Q: What is the starting design, and how does it sit on its target?

A: It is a nanobody against a CAT RNA binding domain-containing protein from Holdemanella biformis. The structures and outcomes discussed here are all computed, not measured.

Q: Here are the sequences, each numbered sequentially rather than by an antibody scheme.

Target: MIYRYIKTINNNAIVASDKNKHEVVIMGKAIGVKCNRILGARIDNELIERVFVSNNNQNYVEAIIEKIPYNMFKVVELVIKQAEQDLNTKFKDAIYLALVDHIYFSYKTH

Nanobody: EVQLVESGGGVVQPGGSLRLSCVASRITSGLLIMAWYRQTPGNQRDWLATIFESGNTYYADSVKGRFTVSRDNAKNTVYLQMNSLRPEDTALYYCRDEIREYWGQGTLVTVSS

Computed backbone of the complex, before any changes:
């Protein structure tokens, strides 16, 4: 997969373009500091943990990633990966994000 | 095959307010992630606001402090309260179910004197 840098969201997330010039949000440990932060620079695939499809406009995905700690995304990713293996299926990004929000809200209020 | 119907659009003067509604029907489960977008001719649809089933909300920078998204789960309805409207807010406004990936038909908001 070829992704090219657009902007940094935080230490663990960036916005990039795919081969079709569609914007994506990429999460990865320290990707926001380890990647080459030059517009159009190729993103090292080893830094990529998860890619969210996004439009060329600001999207709620960027907003939720800015608000919720990276570790919460990592915990939910482990749960989702196990469920996908157990059910032999692939969940939509929106399902993953709904679970992240639900767990974070429950954690923060209780 | 969720159906989403937006309403509440109209003509308003600059500085005015409108409340849009998005009523969902033909659903078998909850409205987990609902969002508002707007579109001007020749442009992509711009994201404005999102509300999760939890009640958590997120806003685009362009509308923070002026727009408020809310929901009434008993009525399967999501609202967009728009205050301090400006001529550049003139657009066709859509709601979207982000899980089911369905769009409403849109409701027109015109801000002019």
């Amino acid at each position: 997969m070829i992704y090219r840098y657009i902007k940094t969201i935080n230490n663990n997330a960036i916005v990039a373009s795919d081969k079709n010039k569609h914007e994506v949000v990429i999460m990865g440990k320290a990707i926001g500091v380890k990647c080459n932060r030059i517009l159009g620079a190729r993103i090292d695939n080893e830094l990529i943990e998860r890619v969210f499809v996004s439009n060329n406009n600001q999207n709620y995905v960027e907003a939720i990633i800015e608000k919720i700690p990276y570790n919460m995304f990592k915990v939910v990713e482990l749960v989702i990966k196990q469920a996908e293996q157990d059910l032999n299926t692939k969940f939509k990004d929106a399902i993953y994000l709904a679970l992240v929000d639900h767990i974070y809200f429950s954690y923060k209020t209780h | 095959e969720v159906q989403l119907v937006e309403s509440g659009g109209g003509v308003v003067q600059p500085g005015g307010s409108l409340r849009l509604s998005c009523v969902a029907s033909r659903i078998t489960s909850g409205l987990l992630i609902m969002a508002w977008y707007r579109q001007t001719p020749g442009n992509q649809r711009d994201w404005l606001a999102t509300i999760f089933e939890s009640g958590n909300t997120y806003y685009a920078d362009s509308v923070k402090g002026r727009f408020t998204v809310s929901r009434d789960n008993a009525k399967n309805t999501v609202y967009l309260q728009m205050n301090s409207l400006r001529p550049e807010d003139t657009a066709l406004y859509y709601c979207r179910d982000e899980i089911r990936e369905y769009w409403g038909q849109g409701t027109l908001v015109t801000v002019s004197s």

Which residues meet?

A: The nanobody lies against a largely helical surface. Its Ile33, Trp47, Thr50, Phe52 and Glu98 surround the target's Tyr60. In CDR2, Ser54, Asn56 and Tyr58 hydrogen-bond to the target's Asp101. In CDR3, Ile99 rests on the target's Ala94 and Ile95, and its backbone hydrogen-bonds to Lys92. This design begins as the current lead, which each trial modifies and is compared with.

Q: In the first trial, do Asn56 to Glu and Ile99 to Pro leave the target more firmly bound?

A: No, far less firmly, by prediction. No reliable pose emerges. Glutamate may repel the target's Asp101, and proline may disturb the backbone bond to Lys92.

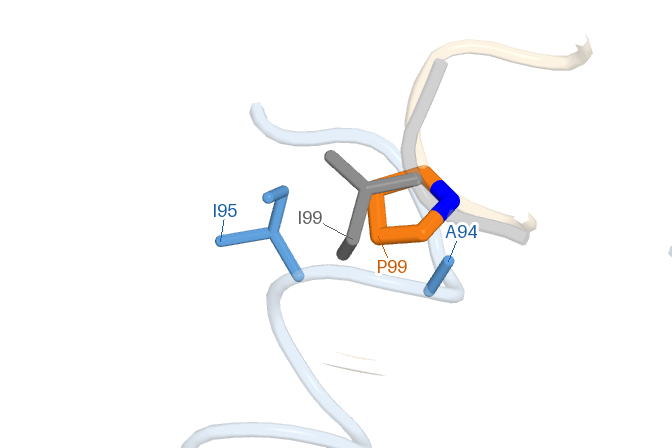
Ile99 to Pro beside the target's Ala94 and Ile95, with the old side chain gray, the new one orange and target residues blue. Throughout, dashed lines are the polar contacts of just the one model drawn; a bond that most other predictions lack is treated as absent in the text.

Q: What happens to binding with Gly30 to Pro in CDR1 and Ile99 to Val?

A: It is predicted to improve, and both mutations join the current lead. Valine keeps isoleucine's contacts, and the nanobody's Leu32 now meets the target's Ala98. Position 30 has no consistent contact either way, though proline may stiffen the loop.

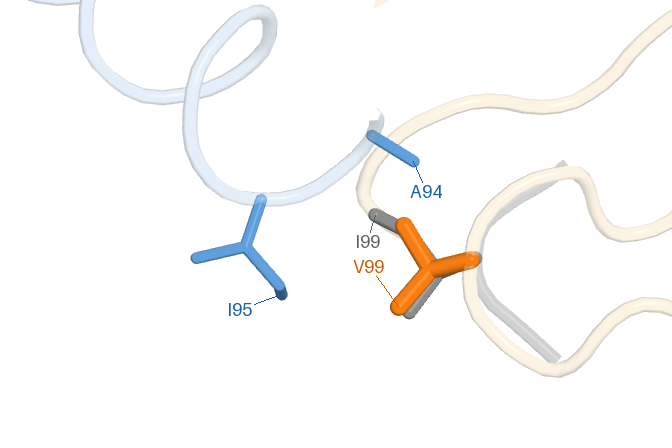
Ile99 to Val beside the target's Ala94 and Ile95.

Q: Do Ser54 to Thr and Glu98 to Phe strengthen or weaken the complex?

A: They weaken it greatly in the prediction. Threonine keeps the bond to the target's Asp101 and adds contact with His102, while phenylalanine stays against Tyr60. However, the nanobody's Ile33 and Phe52 lose Tyr60, suggesting disturbed packing around that ring.

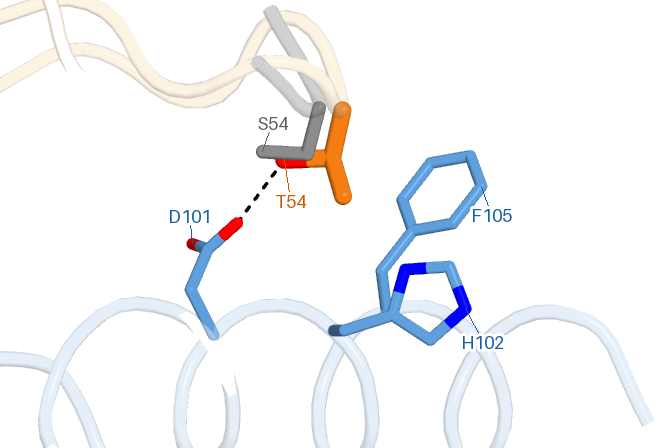
Ser54 to Thr near the target's Asp101, His102 and Phe105.

Q: Is Glu53 to Asp in CDR2, with Val99 back to Ile, a gain-of-binding variant?

A: No, it is predicted to lose binding. The shorter aspartate gives up a faint touch on the target's His102, and isoleucine makes the same contacts as valine. These small differences don't explain the loss.

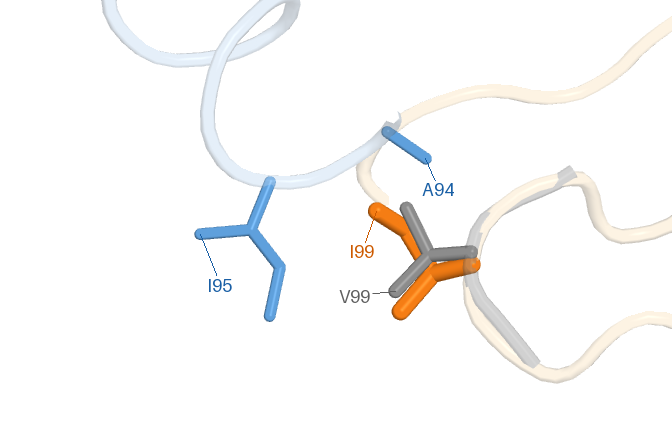
Val99 to Ile beside the target's Ala94 and Ile95.

Q: Is the target held more firmly with Thr50 to Ser and Glu98 to Gly?

A: No, less firmly in the model. Serine still meets the target's Tyr60, but glycine has no side chain to cover it and only grazes Ala94. That lost packing may outweigh a new hydrogen bond from the nanobody's Glu53 to the target's His102.

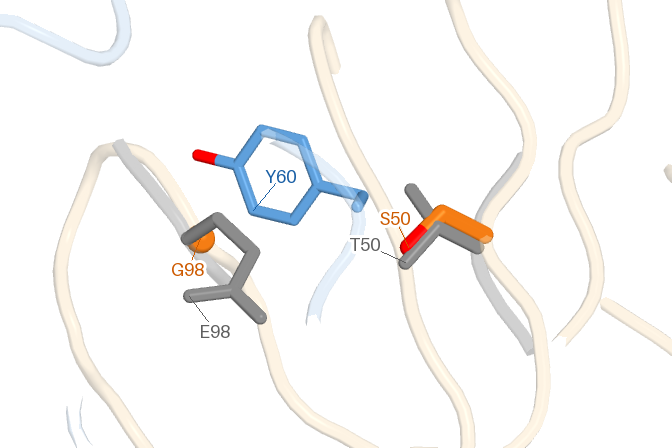
Glu98 to Gly and Thr50 to Ser around the target's Tyr60.

Q: What if we go with Ile33 to Tyr and Glu98 to Val?

A: Predicted binding gets much weaker, and the pose becomes uncertain. Ile33, in CDR1, fits among the target's Tyr60, Ala94 and Ala98, where a rigid ring may be too bulky. Valine also changes the packing beside Tyr60.

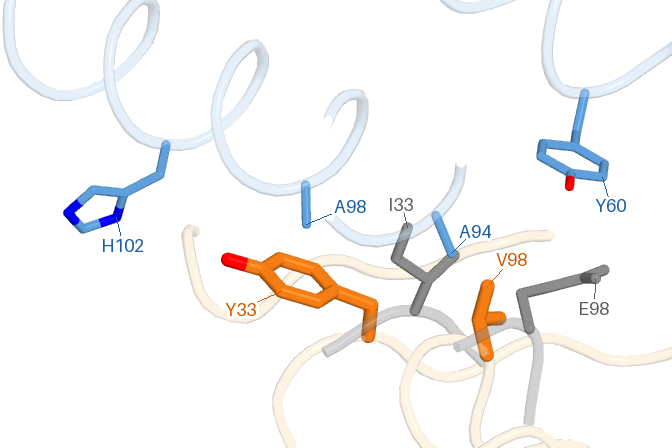
Ile33 to Tyr and Glu98 to Val near the target's Tyr60, Ala94 and Ala98.

Q: Do Leu32 to Trp and Val99 to Lys make the complex stronger or weaker?

A: Much weaker, as modelled. Tryptophan keeps the target's Ala98 and adds Ile95, but lysine loses valine's packing and its backbone bond to Lys92. A positive charge probably suits neither that nonpolar patch nor the neighboring lysine.

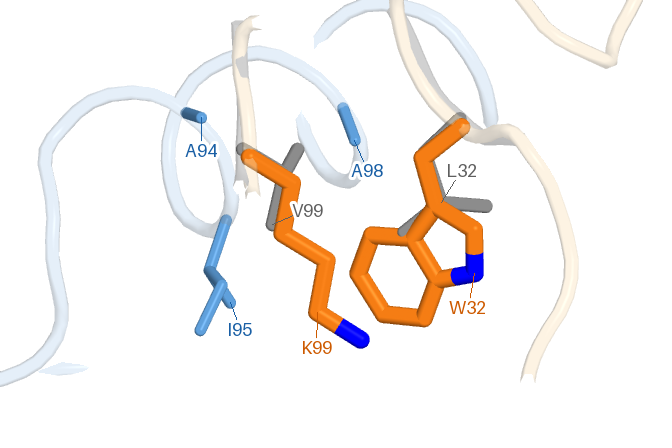
Val99 to Lys and Leu32 to Trp near the target's Ala94, Ile95 and Ala98.

Q: Should Ile33 to Arg with Phe52 to Gly count as a gain?

A: No, a large loss is predicted, without a dependable pose. Arginine brings charge to a nonpolar patch, and glycine removes the ring that spans the target's Tyr60, Ile64, Ala98 and Asp101. Either could undermine the interface.

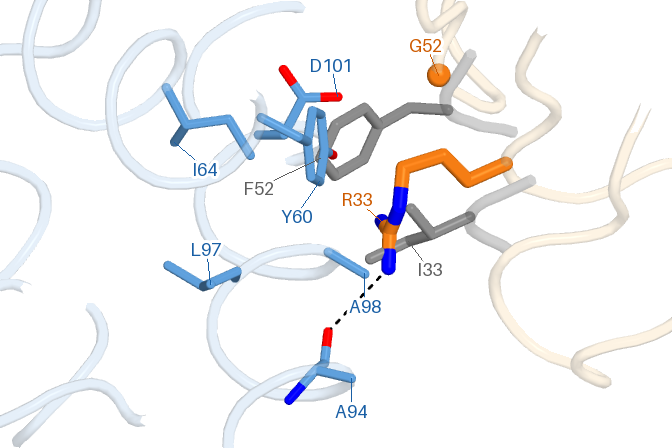
Ile33 to Arg and Phe52 to Gly near the target's Tyr60, Ile64, Ala98 and Asp101.

Q: Do Ile33 to Leu and Arg100 to Thr in CDR3 give a firmer hold?

A: No, the computed hold is looser. Leucine keeps the target's Tyr60 and Ala94 but misses Ala98, while position 100 only brushes Lys92 either way. The nanobody's Phe52 also loses Tyr60, and Tyr58 its bond to Asp101, so side-chain shape at 33 may affect the wider fit.

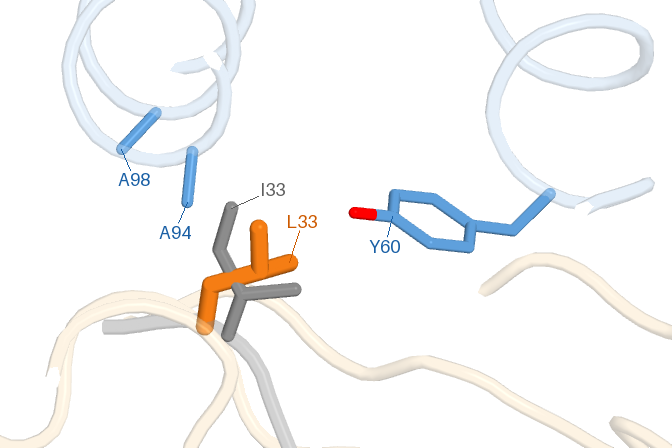
Ile33 to Leu among the target's Tyr60, Ala94 and Ala98.

Q: How does binding respond to Phe52 to Leu and Ser54 to Asp?

A: It is expected to fall sharply, and no convincing pose appears. Leucine offers less surface than the ring, and aspartate replaces a hydroxyl bonded to the target's Asp101 with a like charge.

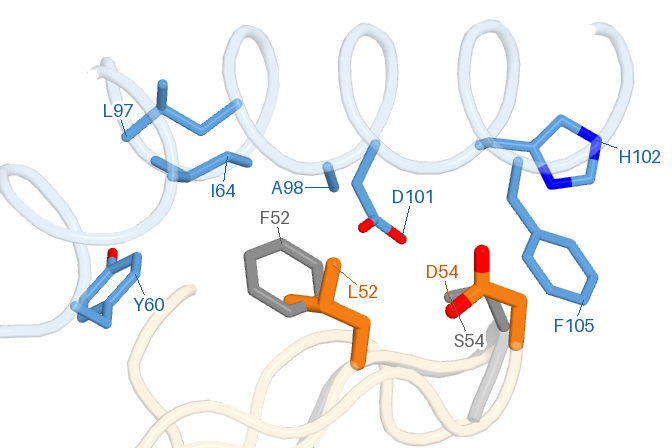
Phe52 to Leu and Ser54 to Asp, laid onto the earlier pose near the target's Ile64, Asp101 and Phe105.

Q: Does Ser54 to Asp strengthen or weaken the complex when paired with Glu98 to Asp?

A: It weakens it greatly, again with no reliable predicted pose. A shorter side chain at 98 may cover the target's Tyr60 poorly, but the mutation shared with the previous trial suggests repulsion from Asp101.

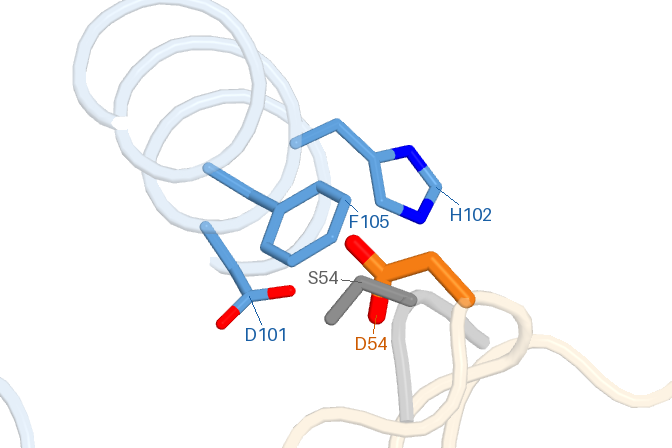
Ser54 to Asp near the target's Asp101, His102 and Phe105.

Q: Does the variant with Tyr58 to Ser and Arg100 to Phe gain binding?

A: No, the prediction is a loss. Serine reaches the target's Asn59 backbone and Tyr60, but abandons the ring's contacts with Ala63, Ile64, Lys67 and Asp101. Phenylalanine finds no steady partner. The nanobody's Glu53 also ends up near Asp101, which may add repulsion.

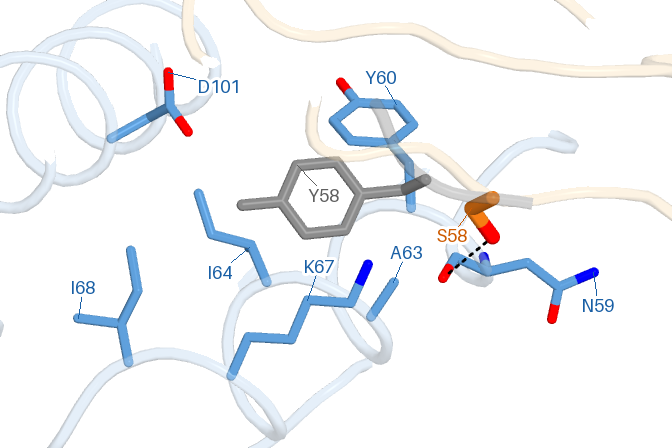
Tyr58 to Ser near the target's Asn59, Tyr60, Ala63, Ile64 and Lys67.

Q: Do Ile33 to Pro and Glu98 to Gln tighten binding?

A: No, they are predicted to loosen it. Glutamine still meets the target's Tyr60, but proline leaves Tyr60 and Ala94 and scarcely reaches Ala98. The nanobody's Leu32 and Phe52 lose packing too, which new contacts elsewhere apparently cannot offset.

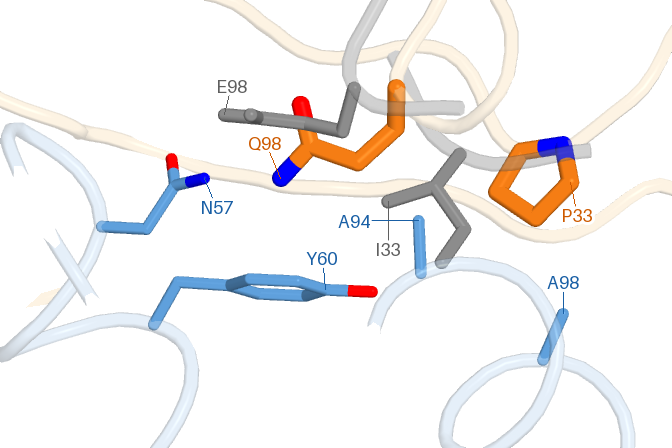
Ile33 to Pro and Glu98 to Gln near the target's Tyr60, Ala94 and Ala98.

Q: What happens with Tyr58 to Leu and Val99 to Leu?

A: Modelled binding gets weaker. Leu99 preserves valine's contacts. Leu58 keeps the target's Ala63 and Ile64, but its side chain loses Lys67 and Asp101, so its shorter reach is the likelier cause.

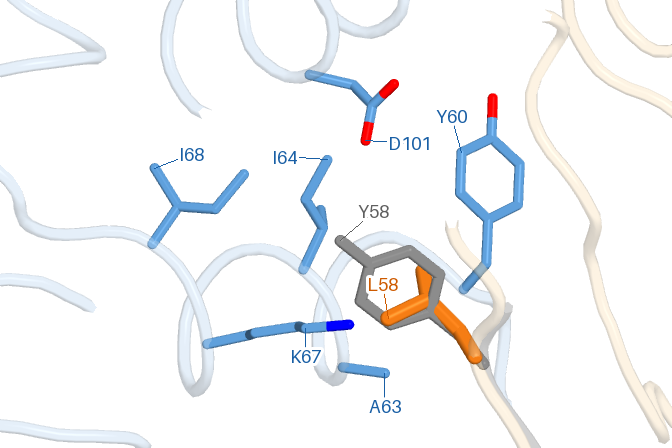
Tyr58 to Leu near the target's Ala63, Ile64, Lys67 and Asp101.

Q: Do Ile33 to Met and Glu98 to Phe strengthen or weaken the complex?

A: They are predicted to strengthen it, and both enter the current lead. Methionine keeps the target's Tyr60 and Ala94 and trades Ala98 for Leu97. The nanobody's Phe52 also gains Leu97, while it and Thr50 ease off Tyr60. Phe98 lies against Tyr60, as it does in the third trial, so its value seems to depend on its partners. Flexible methionine may accommodate it better.

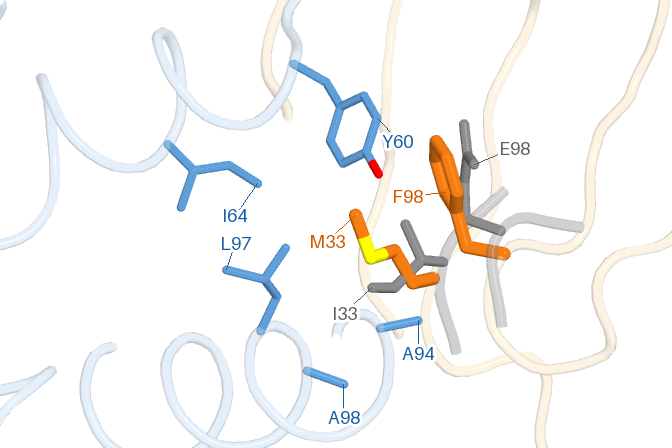
Ile33 to Met and Glu98 to Phe near the target's Tyr60, Ala94 and Leu97.

Q: Is Ser54 to Thr with Tyr58 to Phe a gain-of-binding variant?

A: Yes, a gain is predicted, and both are carried into the current lead. Threonine keeps its hydrogen bond to the target's Asp101 and its contact with Phe105, and packs more against Asp101. Phenylalanine adds Ile68 to Ala63, Ile64 and Lys67. Tyr58 no longer bonds to Asp101 in the preceding lead, so removing its hydroxyl probably costs little.

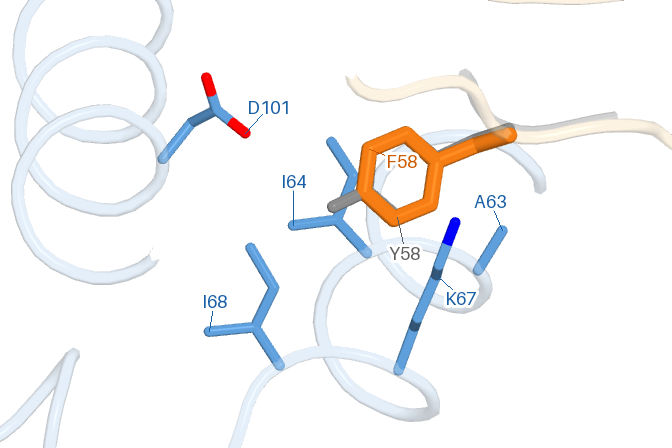
Tyr58 to Phe near the target's Ala63, Ile64, Lys67 and Ile68.

Q: Is the target bound more firmly with Thr50 to Asn and Phe52 to Ile?

A: No, far less firmly, in a different predicted pose. Asparagine swaps a faint touch on the target's Tyr60 for a bond to Asp101. Isoleucine meets His102 and Phe105 instead of the ring's site around Ile64, Leu97 and Ala98, suggesting that the ring helps position the nanobody.

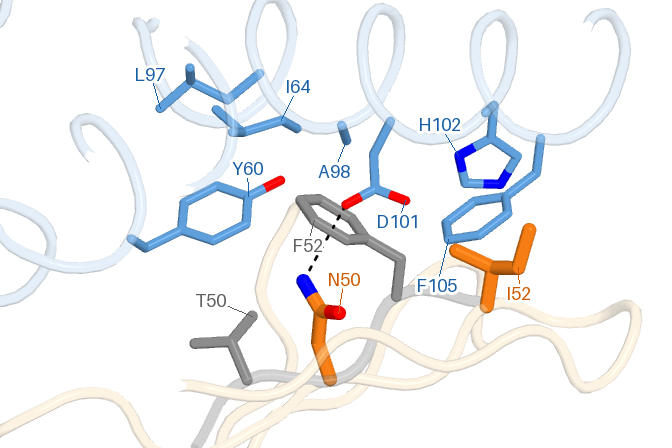
Phe52 to Ile and Thr50 to Asn with the target's Tyr60, Asp101, His102 and Phe105.

Q: What do Phe58 to Leu and Phe98 to Leu do to binding?

A: It drops steeply in the prediction. Leu58 loses the target's Lys67 and Ile68, although Leu98 still meets Tyr60. The nanobody's Trp47 and Phe52 also shed contacts, and Val99 loses its backbone bond. Smaller side chains seem to loosen the whole fit.

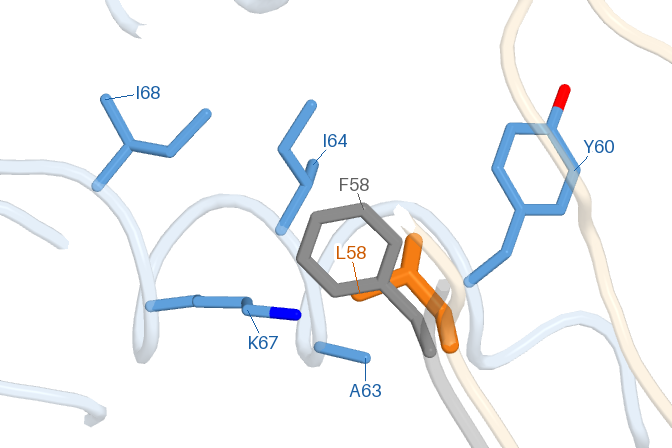
Phe58 to Leu near the target's Ala63, Ile64, Lys67 and Ile68.

Q: Do Asn56 to Asp and Phe58 to Leu strengthen or weaken the complex?

A: They are predicted to weaken it greatly, leaving no trustworthy pose. The nanobody's Asn56 bonds to the target's Lys67 and Asp101. Aspartate might suit the lysine but should repel Asp101, and leucine again removes the ring at 58.

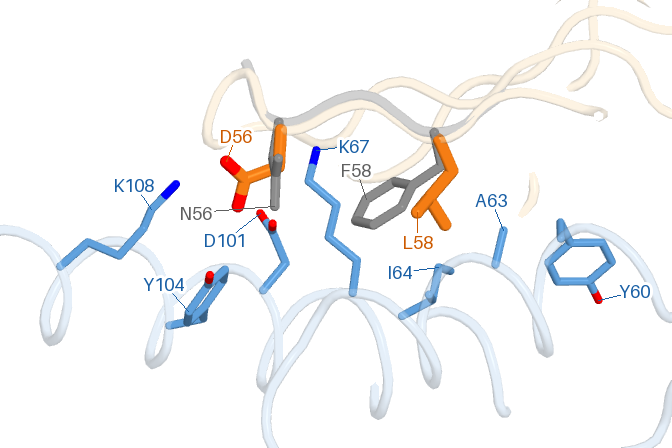
Phe58 to Leu and Asn56 to Asp, laid onto the earlier pose near the target's Ile64, Lys67 and Asp101.

Q: Which design is best overall?

A: The one combining Gly30 to Pro, Ile33 to Met, Ser54 to Thr, Tyr58 to Phe, Glu98 to Phe and Ile99 to Val. It is predicted to bind far better than the start, with a confidently modelled interface.

Its sequence is: EVQLVESGGGVVQPGGSLRLSCVASRITSPLLMMAWYRQTPGNQRDWLATIFETGNTFYADSVKGRFTVSRDNAKNTVYLQMNSLRPEDTALYYCRDFVREYWGQGTLVTVSS

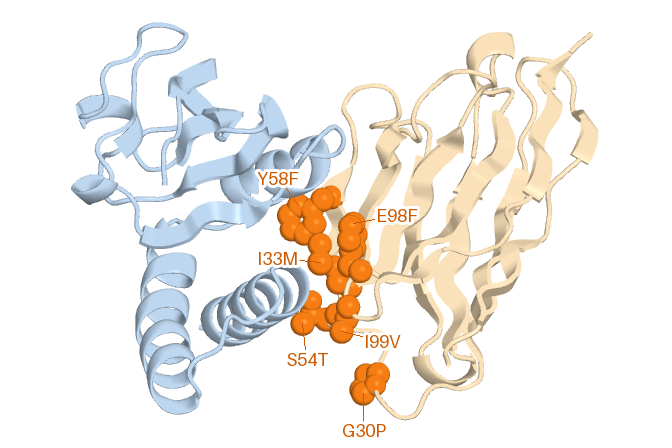
The whole final complex, with the target pale blue, the nanobody pale orange and side chains that differ from the start as orange spheres.

Q: What does this target want from a binder?

A: The predictions favor nonpolar packing across its helices. The nanobody's Met33, Trp47 and Phe98 surround the target's Tyr60. Aromatic rings suit positions 52 and 58, with Phe52 over the target's Ile64, Leu97 and Ala98, and Phe58 along Ala63, Ile64, Lys67 and Ile68. Valine suits position 99, meeting the target's Ile95 while its backbone bonds to Lys92. The target's Asp101 is best served by neutral hydrogen-bond donors, Thr54 and Asn56.

The predictions disfavor acids at 54 or 56, loss of the ring at 52 or 58, tyrosine, arginine or proline at 33, and lysine or proline at 99. Because the mutations come in pairs, these individual preferences are inferences, and they can depend on context: Thr54 and Phe98 fare badly together until Met33 and Phe58 accompany them.